Biochemist: The target is the alpha subunit of sulfopyruvate decarboxylase from Methanosphaera, and the binder is a 65-residue miniprotein.
Target sequence: MLLDSTDVIYNGLKNAGINFIVSVPCANLKKLLNLIDDDDDIKHVPVTREEEGFGICAGAYMGGMKPAILMQNSGVGNSVNVLASLNKLYNFPILMIISHRGTFGEGVYGQIPMSKATTKVLDSLDIIYHKVDNPNDAEEIVEKAWNLSKISEEPIALLFDINYWKRSVNDEKI
Starting binder: DIEDLFDELRKYLDPELRQVLYYAKYVYEEDDDDDDDDDDEKEEEVIRRLRKFLKKVKKKAKKNQ

In silico complex, binder last:
């Protein structure tokens, strides 16, 4: 079985012990969400609005879980208030897995304005983020990002754009 | 212990805190059908998380007095 760019994110989530996931589906996350739905050890809560997901994940953290939220980059804009007034104010860790739409090489014009805003919003909230370009690194980066979120008690964001999703893992064996 | 911490937190309910407390209690109580032998370690971690949150919520409530 060949590992692809989605499989290594999933493996990173499992290695981190992520067991509670909130999502708003989007095209680039579809395969990842299917892997998560097939995993009996992960509780998955799909939501219609990203900002409600942060409250759910904060509760899950308080209840003993290790939460991640999966969304596209427009969800960062939809969540500015809750990130400031809940996660940052009360120090709730959460791993944010973000499909970064509208970057160079993507042909969807409606995504370009929000693409440019995404990192500016994260910066304005003092949220640490990292752009993950290479699937060969992603498994380790996902696990380290959760560990950083847990230790710092802050949200940590990982950004995956079209260049990430198009790649496969070249040197990985089963 | 944990139920006492939930009861104390309940005194400080604004909309964001109500949502957090609801999900925290739900998640903690729904995990009781696991046969995990390390429940003491999980309970200790939940107690730590609840106490830290309670301290911050009490500080905010003092400012409102």
């Amino acid at each position: 079985m060949l590992l692809d760019s989605t499989d290594v994110i999933y493996n990173g989530l499992k290695n981190a012990g992520i067991n509670f996931i909130v999502s708003v589906p989007c095209a680039n996350l579809k395969k990842l969400l299917n892997l998560i739905d097939d995993d009996d050890d992960i509780k998955h809560v799909p939501v219609t609005r990203e900002e409600e997901g942060f409250g759910i994940c904060a509760g899950a953290y308080m209840g003993g879980m290790k939460p991640a939220i999966l969304m596209q980059n427009s969800g960062v804009g939809n969540s500015v208030n809750v990130l400031a007034s809940l996660n940052k104010l009360y120090n709730f860790p959460i791993l944010m897995i973000i499909s970064h739409r509208g970057t160079f090489g993507e042909g969807v014009y409606g995504q370009i304005p929000m693409s440019k805003a995404t990192t500016k919003v994260l910066d304005s909230l003092d949220i640490i983020y990292h752009k993950v370009d290479n699937p060969n690194d992603a498994e380790e980066i996902v696990e380290k990002a959760w560990n950083l979120s847990k230790i710092s008690e802050e949200p940590i964001a990982l950004l995956f754009d079209i260049n990430y999703w198009k790649r496969s893992v070249n040197d990985e064996k089963i | 212990d944990i139920e006492d911490l939930f009861d104390e937190l309940r005194k400080y309910l604004d909309p964001e805190l109500r949502q957090v407390l609801y999900y925290a209690k739900y998640v903690y109580e729904e995990d009781d059908d696991d046969d995990d032998d390390d429940d003491d370690e999980k309970e200790e971690e939940v107690i730590r998380r609840l106490r830290k949150f309670l301290k911050k919520v009490k500080k905010k409530a003092k400012k409102n007095q």
How does the starting design sit?

Structural biologist: Everything said here about binding is a computer prediction, structures included; nothing was measured. In the model, the binder's second and third helices lie against the target. Binder V20, Y23, A24 and V27 line helix 2 and meet a small-residue stretch of the target, G55 to G63. On helix 3, binder R49 hydrogen-bonds to the backbone of the target's Y61 and M65, F53 sits among M62, Y90 and F92, K56 bonds to N91, and K52 pairs with the acid E153. L17, in the loop before helix 2, rests on Y90.

Biochemist: That is our baseline. The opening round makes three replacements: L to H at position 17, Q to I at position 19 and D to R at position 31. What happens?

Structural biologist: The new design is predicted to bind more tightly, so it becomes the baseline. Binder H17 leaves the target's Y90 for L86. I19 now packs on G55 and I56, where Q19 touched nothing steadily. R31 still finds no steady partner. A greasy side chain at 19 probably suits I56 better than a polar one, though the three changes can't be separated.

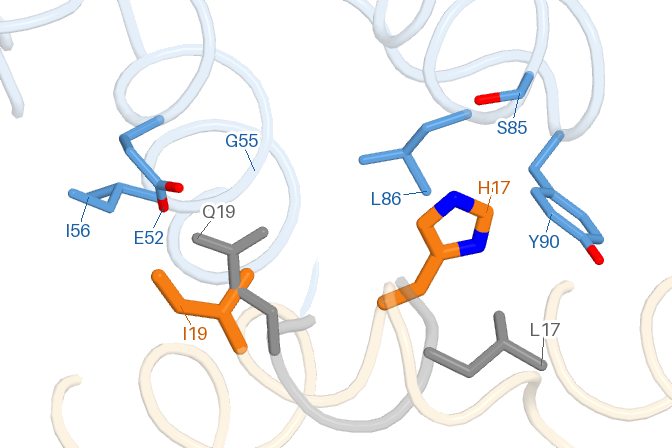
Close-up of L to H at position 17 and Q to I at position 19, with target residues including I56, S85, L86 and Y90; old side chains are gray, new ones orange and the target's residues blue. Each close-up shows one of several predicted models, with close polar atoms joined by dashes; the text follows the consensus of the predictions, so the two can differ.

Biochemist: Next, H to I at position 17 in the loop, and Y to F at position 23 on helix 2.

Structural biologist: This pair is predicted to bind more weakly, and the baseline stays. Binder I17 loses the target's L86 and only grazes Y90. F23 keeps Y23's contacts with I56 and G59, so the weakening may lie more with position 17, but that is an inference.

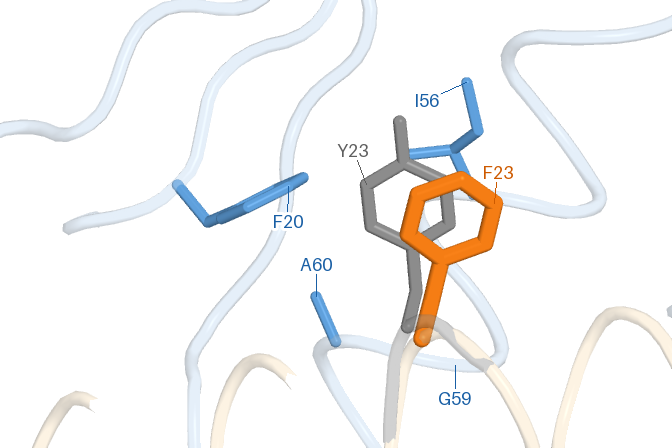
Close-up of Y to F at position 23, with target residues F20, I56, G59 and A60.

Biochemist: Now V to P at position 20, on helix 2, with R to L at position 48, on helix 3.

Structural biologist: The modelled interaction gets weaker, so we keep the baseline. Binder V20 packed on the target's A58, G59 and L86; P20 touches only G55. The backbone hydrogen bond between binder A24 and the target's G59 also disappears. Proline fits poorly inside a helix, which may explain this. R48 had little contact to lose.

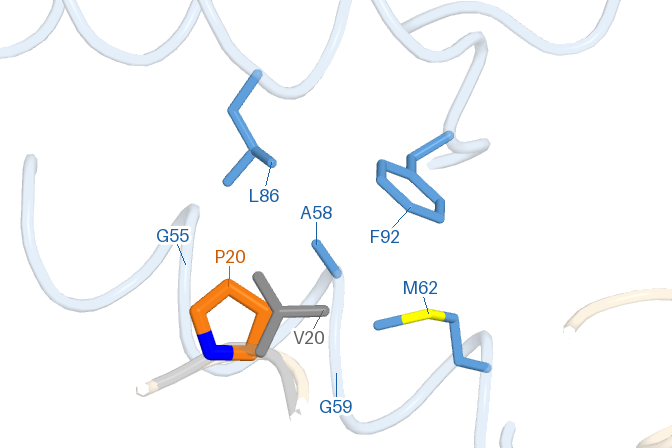
Close-up of V to P at position 20, with target residues including G55, A58, G59 and L86.

Biochemist: Four replacements together: A to P at position 24 and V to T at position 27 on helix 2, then V to A at position 46 and R to M at position 49 on helix 3.

Structural biologist: That set is predicted to destabilize the complex badly, and it is dropped. The model no longer places the binder reliably, so there are no new contacts to read. At stake were A24 on the target's G59 and M62, V27 on F20, A60, G63 and M65, V46 on G63, and R49's hydrogen bonds to the backbone of Y61 and M65. Methionine can't replace those bonds, but no single change can be blamed.

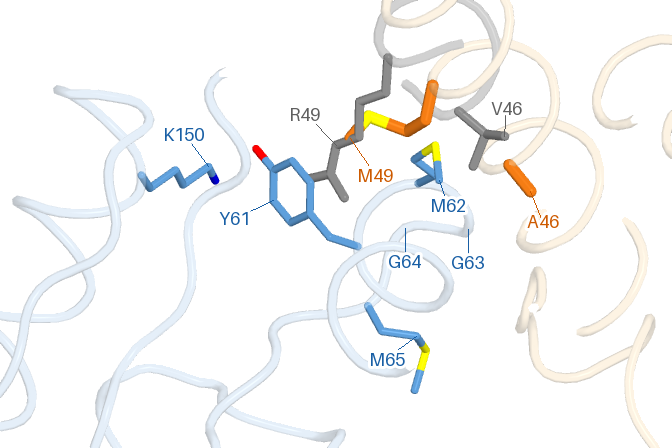
Close-up of V to A at position 46 and R to M at position 49, with target residues including Y61, M62, G63 and M65.

Biochemist: What about A to N at position 24, E to K at position 30 and R to Q at position 49?

Structural biologist: It is predicted to bind much more weakly, so the baseline holds. The binder shifts in the model. N24 leaves the target's G59 and M62, and Q49 has only faint contact where R49 bonded to the backbone of Y61 and M65. E30 had merely brushed K43. Putting polar asparagine in a greasy contact may hurt, as may losing the arginine; the round doesn't say which matters more.

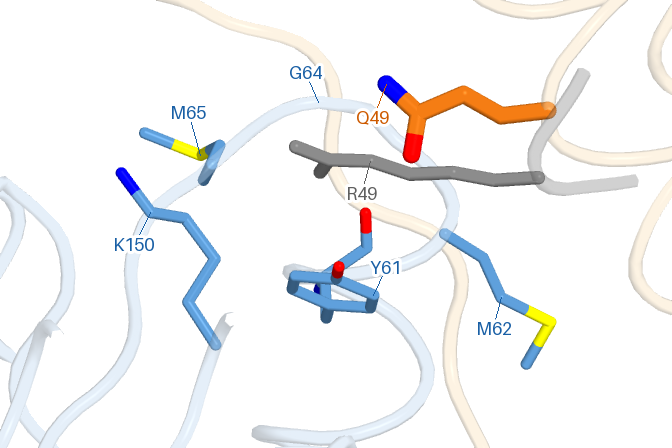
Close-up of R to Q at position 49, with target residues including Y61, M62, G64 and M65.

Biochemist: Then V to I at position 27, K to Y at position 42 and K to L at position 56.

Structural biologist: Predicted binding is about the same, so the baseline is kept. Binder I27 holds all of V27's contacts. Y42, at the start of helix 3, gains a hydrogen bond to the backbone of the target's G63, while L56 still packs on Y90 but loses K56's bonds to N91 and to the backbone of Y90. Gains and losses may simply offset each other.

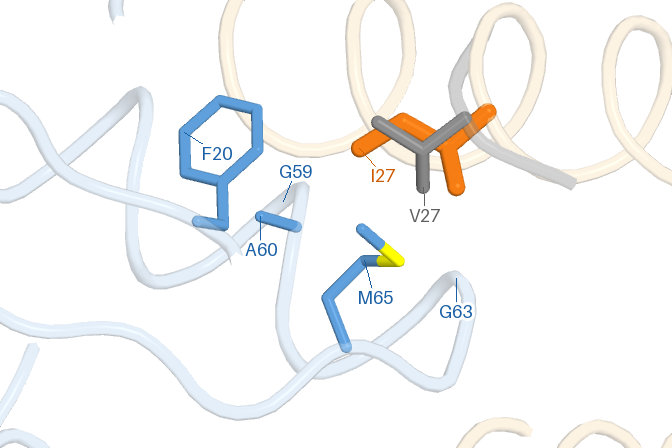
Close-up of V to I at position 27, with target residues F20, G59, A60, G63 and M65.

Biochemist: Three on helix 3: V to T at position 46, L to K at position 50 and F to W at position 53.

Structural biologist: The modelled interaction gets far weaker, and the baseline stands. Again the binder has no dependable placement. Before, V46 met the target's G63, L50 met M62, and F53 packed on M62, Y90 and F92. A charged lysine is a likely misfit beside M62, though the tryptophan or threonine could equally contribute.

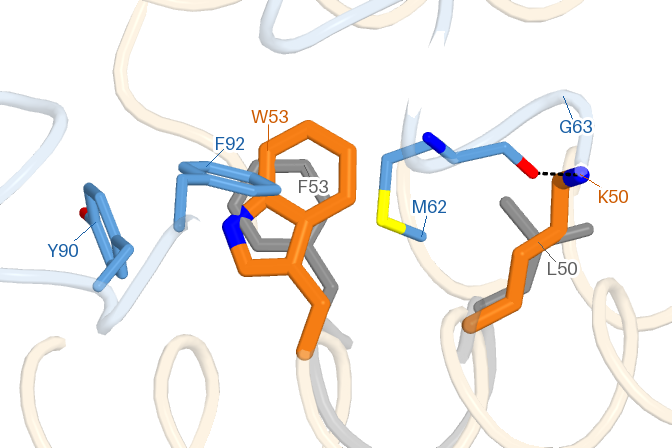
Close-up of L to K at position 50 and F to W at position 53, with target residues M62, G63, Y90 and F92.

Biochemist: Now Y to A at position 23, A to V at position 24 and D to I at position 32, all on helix 2, plus K to V at position 60 near the end of helix 3.

Structural biologist: This is predicted to stabilize the complex, and it becomes the new baseline. Binder A23 still packs on the target's I56 and G59, and V24 on G59 and M62, although the backbone bond to G59 goes. V60 adds Y90 to K60's contact with L89. I32 touches nothing steadily. Elsewhere, H17 gains hydrogen bonds to S85, and R31 gains one to the backbone of G63. Apolar valine probably suits L89 and Y90, but credit belongs to the set.

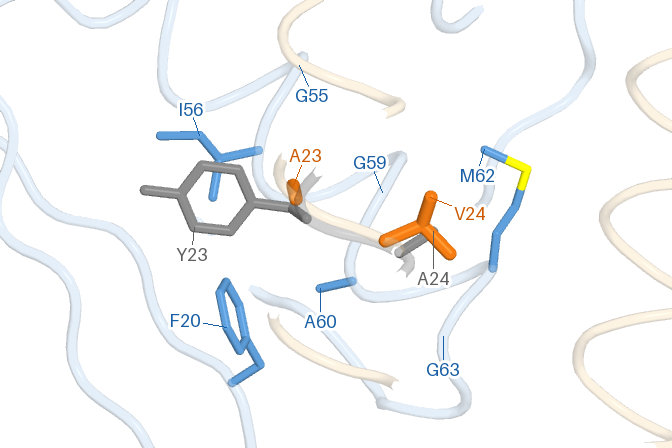
Close-up of Y to A at position 23 and A to V at position 24, with target residues including I56, G59, A60 and M62.

Biochemist: On helix 3, I to E at position 47, K to R at position 52 and K to R at position 55?

Structural biologist: No real change is predicted, so the baseline remains. Binder R52 keeps the salt bridge to the target's E153, as expected when one positive charge replaces another. Positions 47 and 55 have no steady target contact before or after.

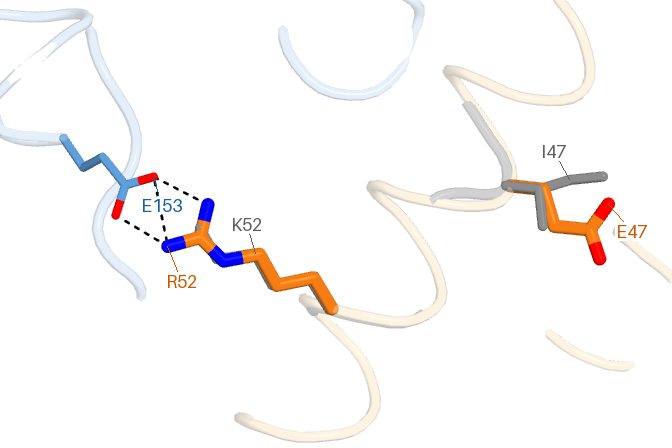
Close-up of I to E at position 47 and K to R at position 52, with target residue E153.

Biochemist: Next, V to N at position 24 and R to T at position 31 on helix 2, with K to I at position 56 on helix 3.

Structural biologist: The result is predicted to bind much more weakly, and we return to the baseline. Binder N24 still packs on the target's G59 and M62 and even bonds to the backbone of G59. But T31 loses R31's bond to the backbone of G63, and I56 loses K56's bonds to N91 and the backbone of Y90. Those lost polar contacts are a plausible cause, not a proven one.

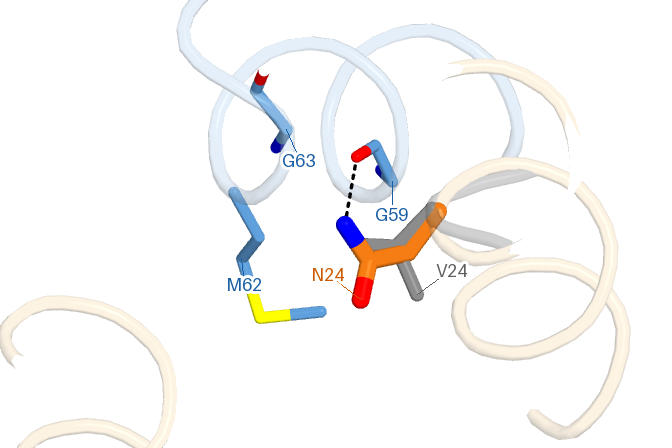
Close-up of V to N at position 24, with target residues G59, M62 and G63.

Biochemist: And E to D at position 16, V to A at position 20, L to Q at position 50 and K to R at position 56?

Structural biologist: Predicted binding drops sharply, so the baseline survives. Binder A20 only skims the target's G55 and L86, where V20 packed on both and on A58. D16 loses E16's light touch on N81 and S85. Q50 does pack on M62, and R56 keeps its bond to N91. Alanine may be too small to fill the space at 20, but four changes arrived together.

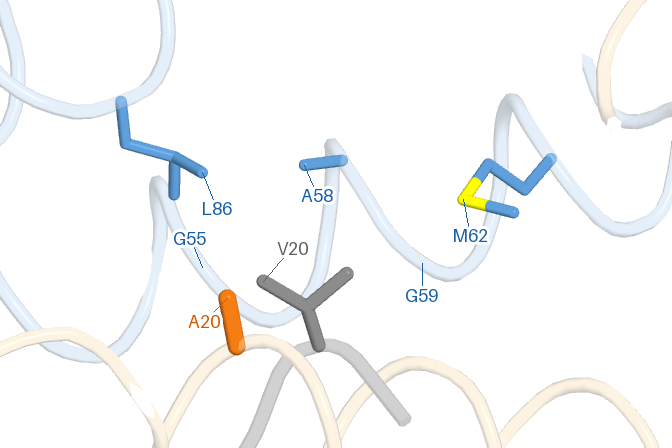
Close-up of V to A at position 20, with target residues G55, A58, G59, M62 and L86.

Biochemist: Try H to Q at position 17, V to Y at position 27 and K to M at position 56.

Structural biologist: This trio is predicted to destabilize the complex strongly, and the baseline stays. Binder Q17 keeps a bond to the backbone of the target's S85 but loses its packing on S85 and L86. Y27 reaches K43 yet gives up G63 and M65, and M56 loses K56's hydrogen bonds. Tyrosine is probably too bulky beside those glycines, though the other losses could matter as much.

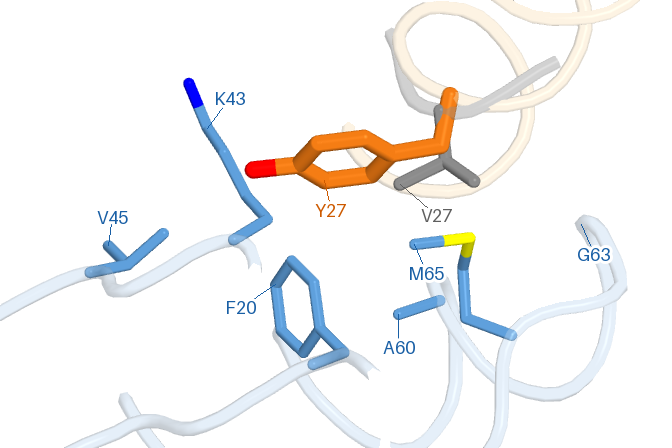
Close-up of V to Y at position 27, with target residues including F20, K43, A60, G63 and M65.

Biochemist: Two on helix 3: K to Y at position 42 and K to R at position 52.

Structural biologist: The pair is predicted to bind more tightly and becomes the baseline. Binder Y42 packs on the target's G63 and hydrogen-bonds to its backbone, where K42 had no steady contact. R52 keeps the salt bridge to E153. R31 loses its bond to G63 in exchange. Since R52 came with no predicted gain earlier, tyrosine 42 is the likelier contributor, yet it too appeared in a flat round.

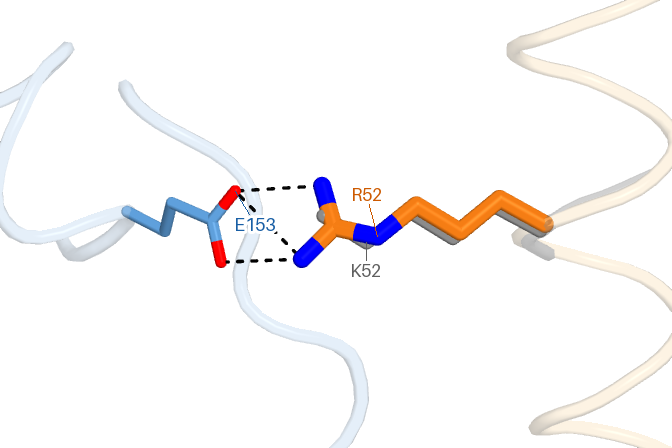
Close-up of K to R at position 52, with target residue E153.

Biochemist: From there, V to R at position 20, R to H at position 52 and V to W at position 60?

Structural biologist: The modelled interaction becomes much weaker, so nothing is carried forward. The binder's placement can't be trusted. V20 had packed on the target's G55, A58 and L86, a poor setting for a large charged arginine. H52 may also pair less well with E153, since histidine is often uncharged; W60 can't be ruled out either.

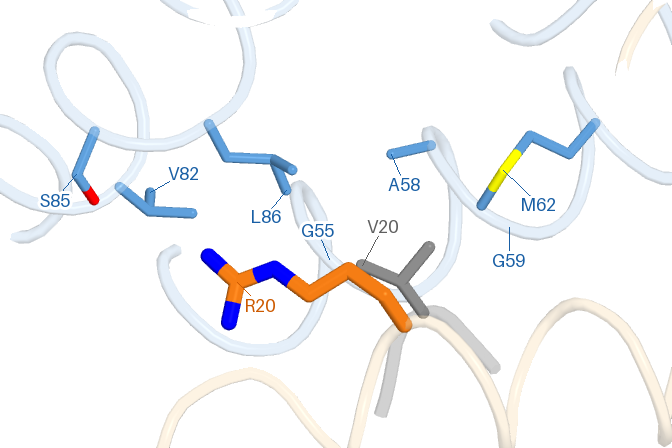
Close-up of V to R at position 20, with target residues including G55, A58, S85 and L86.

Biochemist: Then A to P at position 23, V to I at position 46, L to F at position 50 and V to I at position 57.

Structural biologist: It is predicted to bind far more weakly, and the baseline is retained. Once more the model finds no reliable arrangement. Three of the four swaps keep a greasy side chain, so proline within helix 2 is a reasonable suspect, but the round doesn't isolate it.

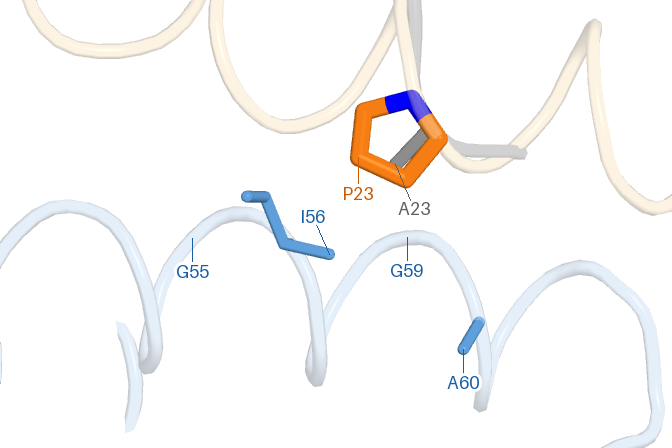
Close-up of A to P at position 23, with target residues G55, I56, G59 and A60.

Biochemist: And F to I at position 6 on helix 1, D to E at position 37 in a loop, and K to E at position 58 on helix 3?

Structural biologist: Predicted binding is essentially unchanged, and the baseline stays. None of these binder residues has a steady target contact before or after, which fits the flat result.

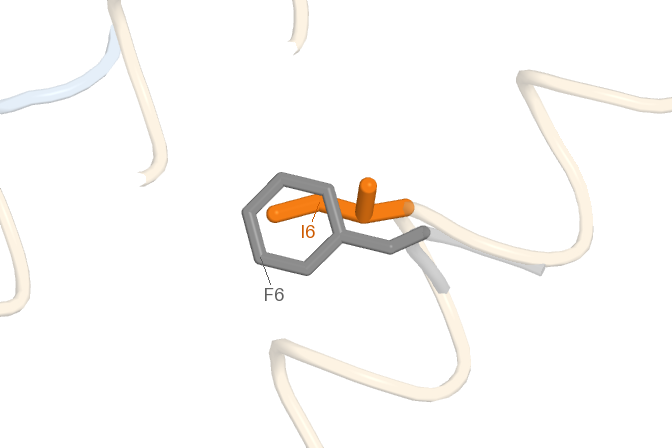
Close-up of F to I at position 6, with no target residue close enough to be drawn.

Biochemist: So the rounds end with the design carrying Y42 and R52 as the overall best.
Final binder: DIEDLFDELRKYLDPEHRIVLYAVKYVYEERIDDDDDDDDEYEEEVIRRLRRFLKKVKKVAKKNQ
What does this target want from a binder?

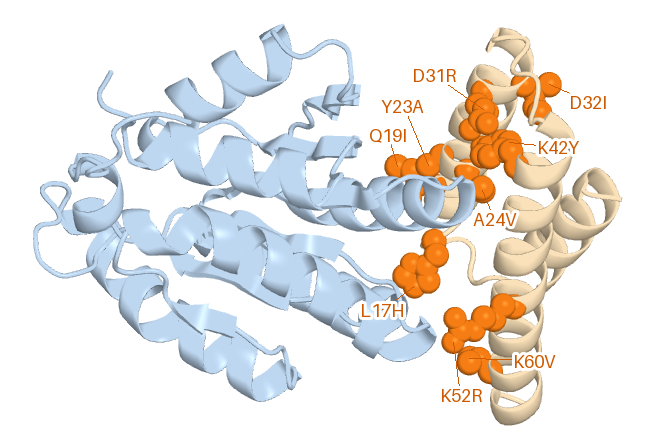
The whole final complex, with the target pale blue, the binder pale orange and the side chains that differ from the start as orange spheres.

Structural biologist: That design is predicted to bind much more tightly than the start. On helix 2, the predictions favor compact, apolar residues against the target's G55 to G63 stretch: I19, V20, A23, V24 and V27. Isoleucine at 27 looks tolerable. Every round putting proline at 20, 23 or 24 lost, as did those with alanine or arginine at 20, or asparagine at 24.

On helix 3, they favor keeping V46, R49 for the backbone of Y61, and L50 and F53 around M62. Each round that changed one of these fell sharply, always with other edits. Y42 is promising at G63. Position 52 wants a positive charge for E153, and lysine or arginine serves. K56 bonds to N91 and the backbone of Y90; leucine there came out level in one mix, so its need is less certain. V60 suits L89 and Y90.

In the loop, H17 is favored for S85 and L86; isoleucine and glutamine came with losses. Above all, avoid helix-breaking proline in helix 2 and charge in the greasy contacts, and treat lessons from grouped edits as leads to test one at a time.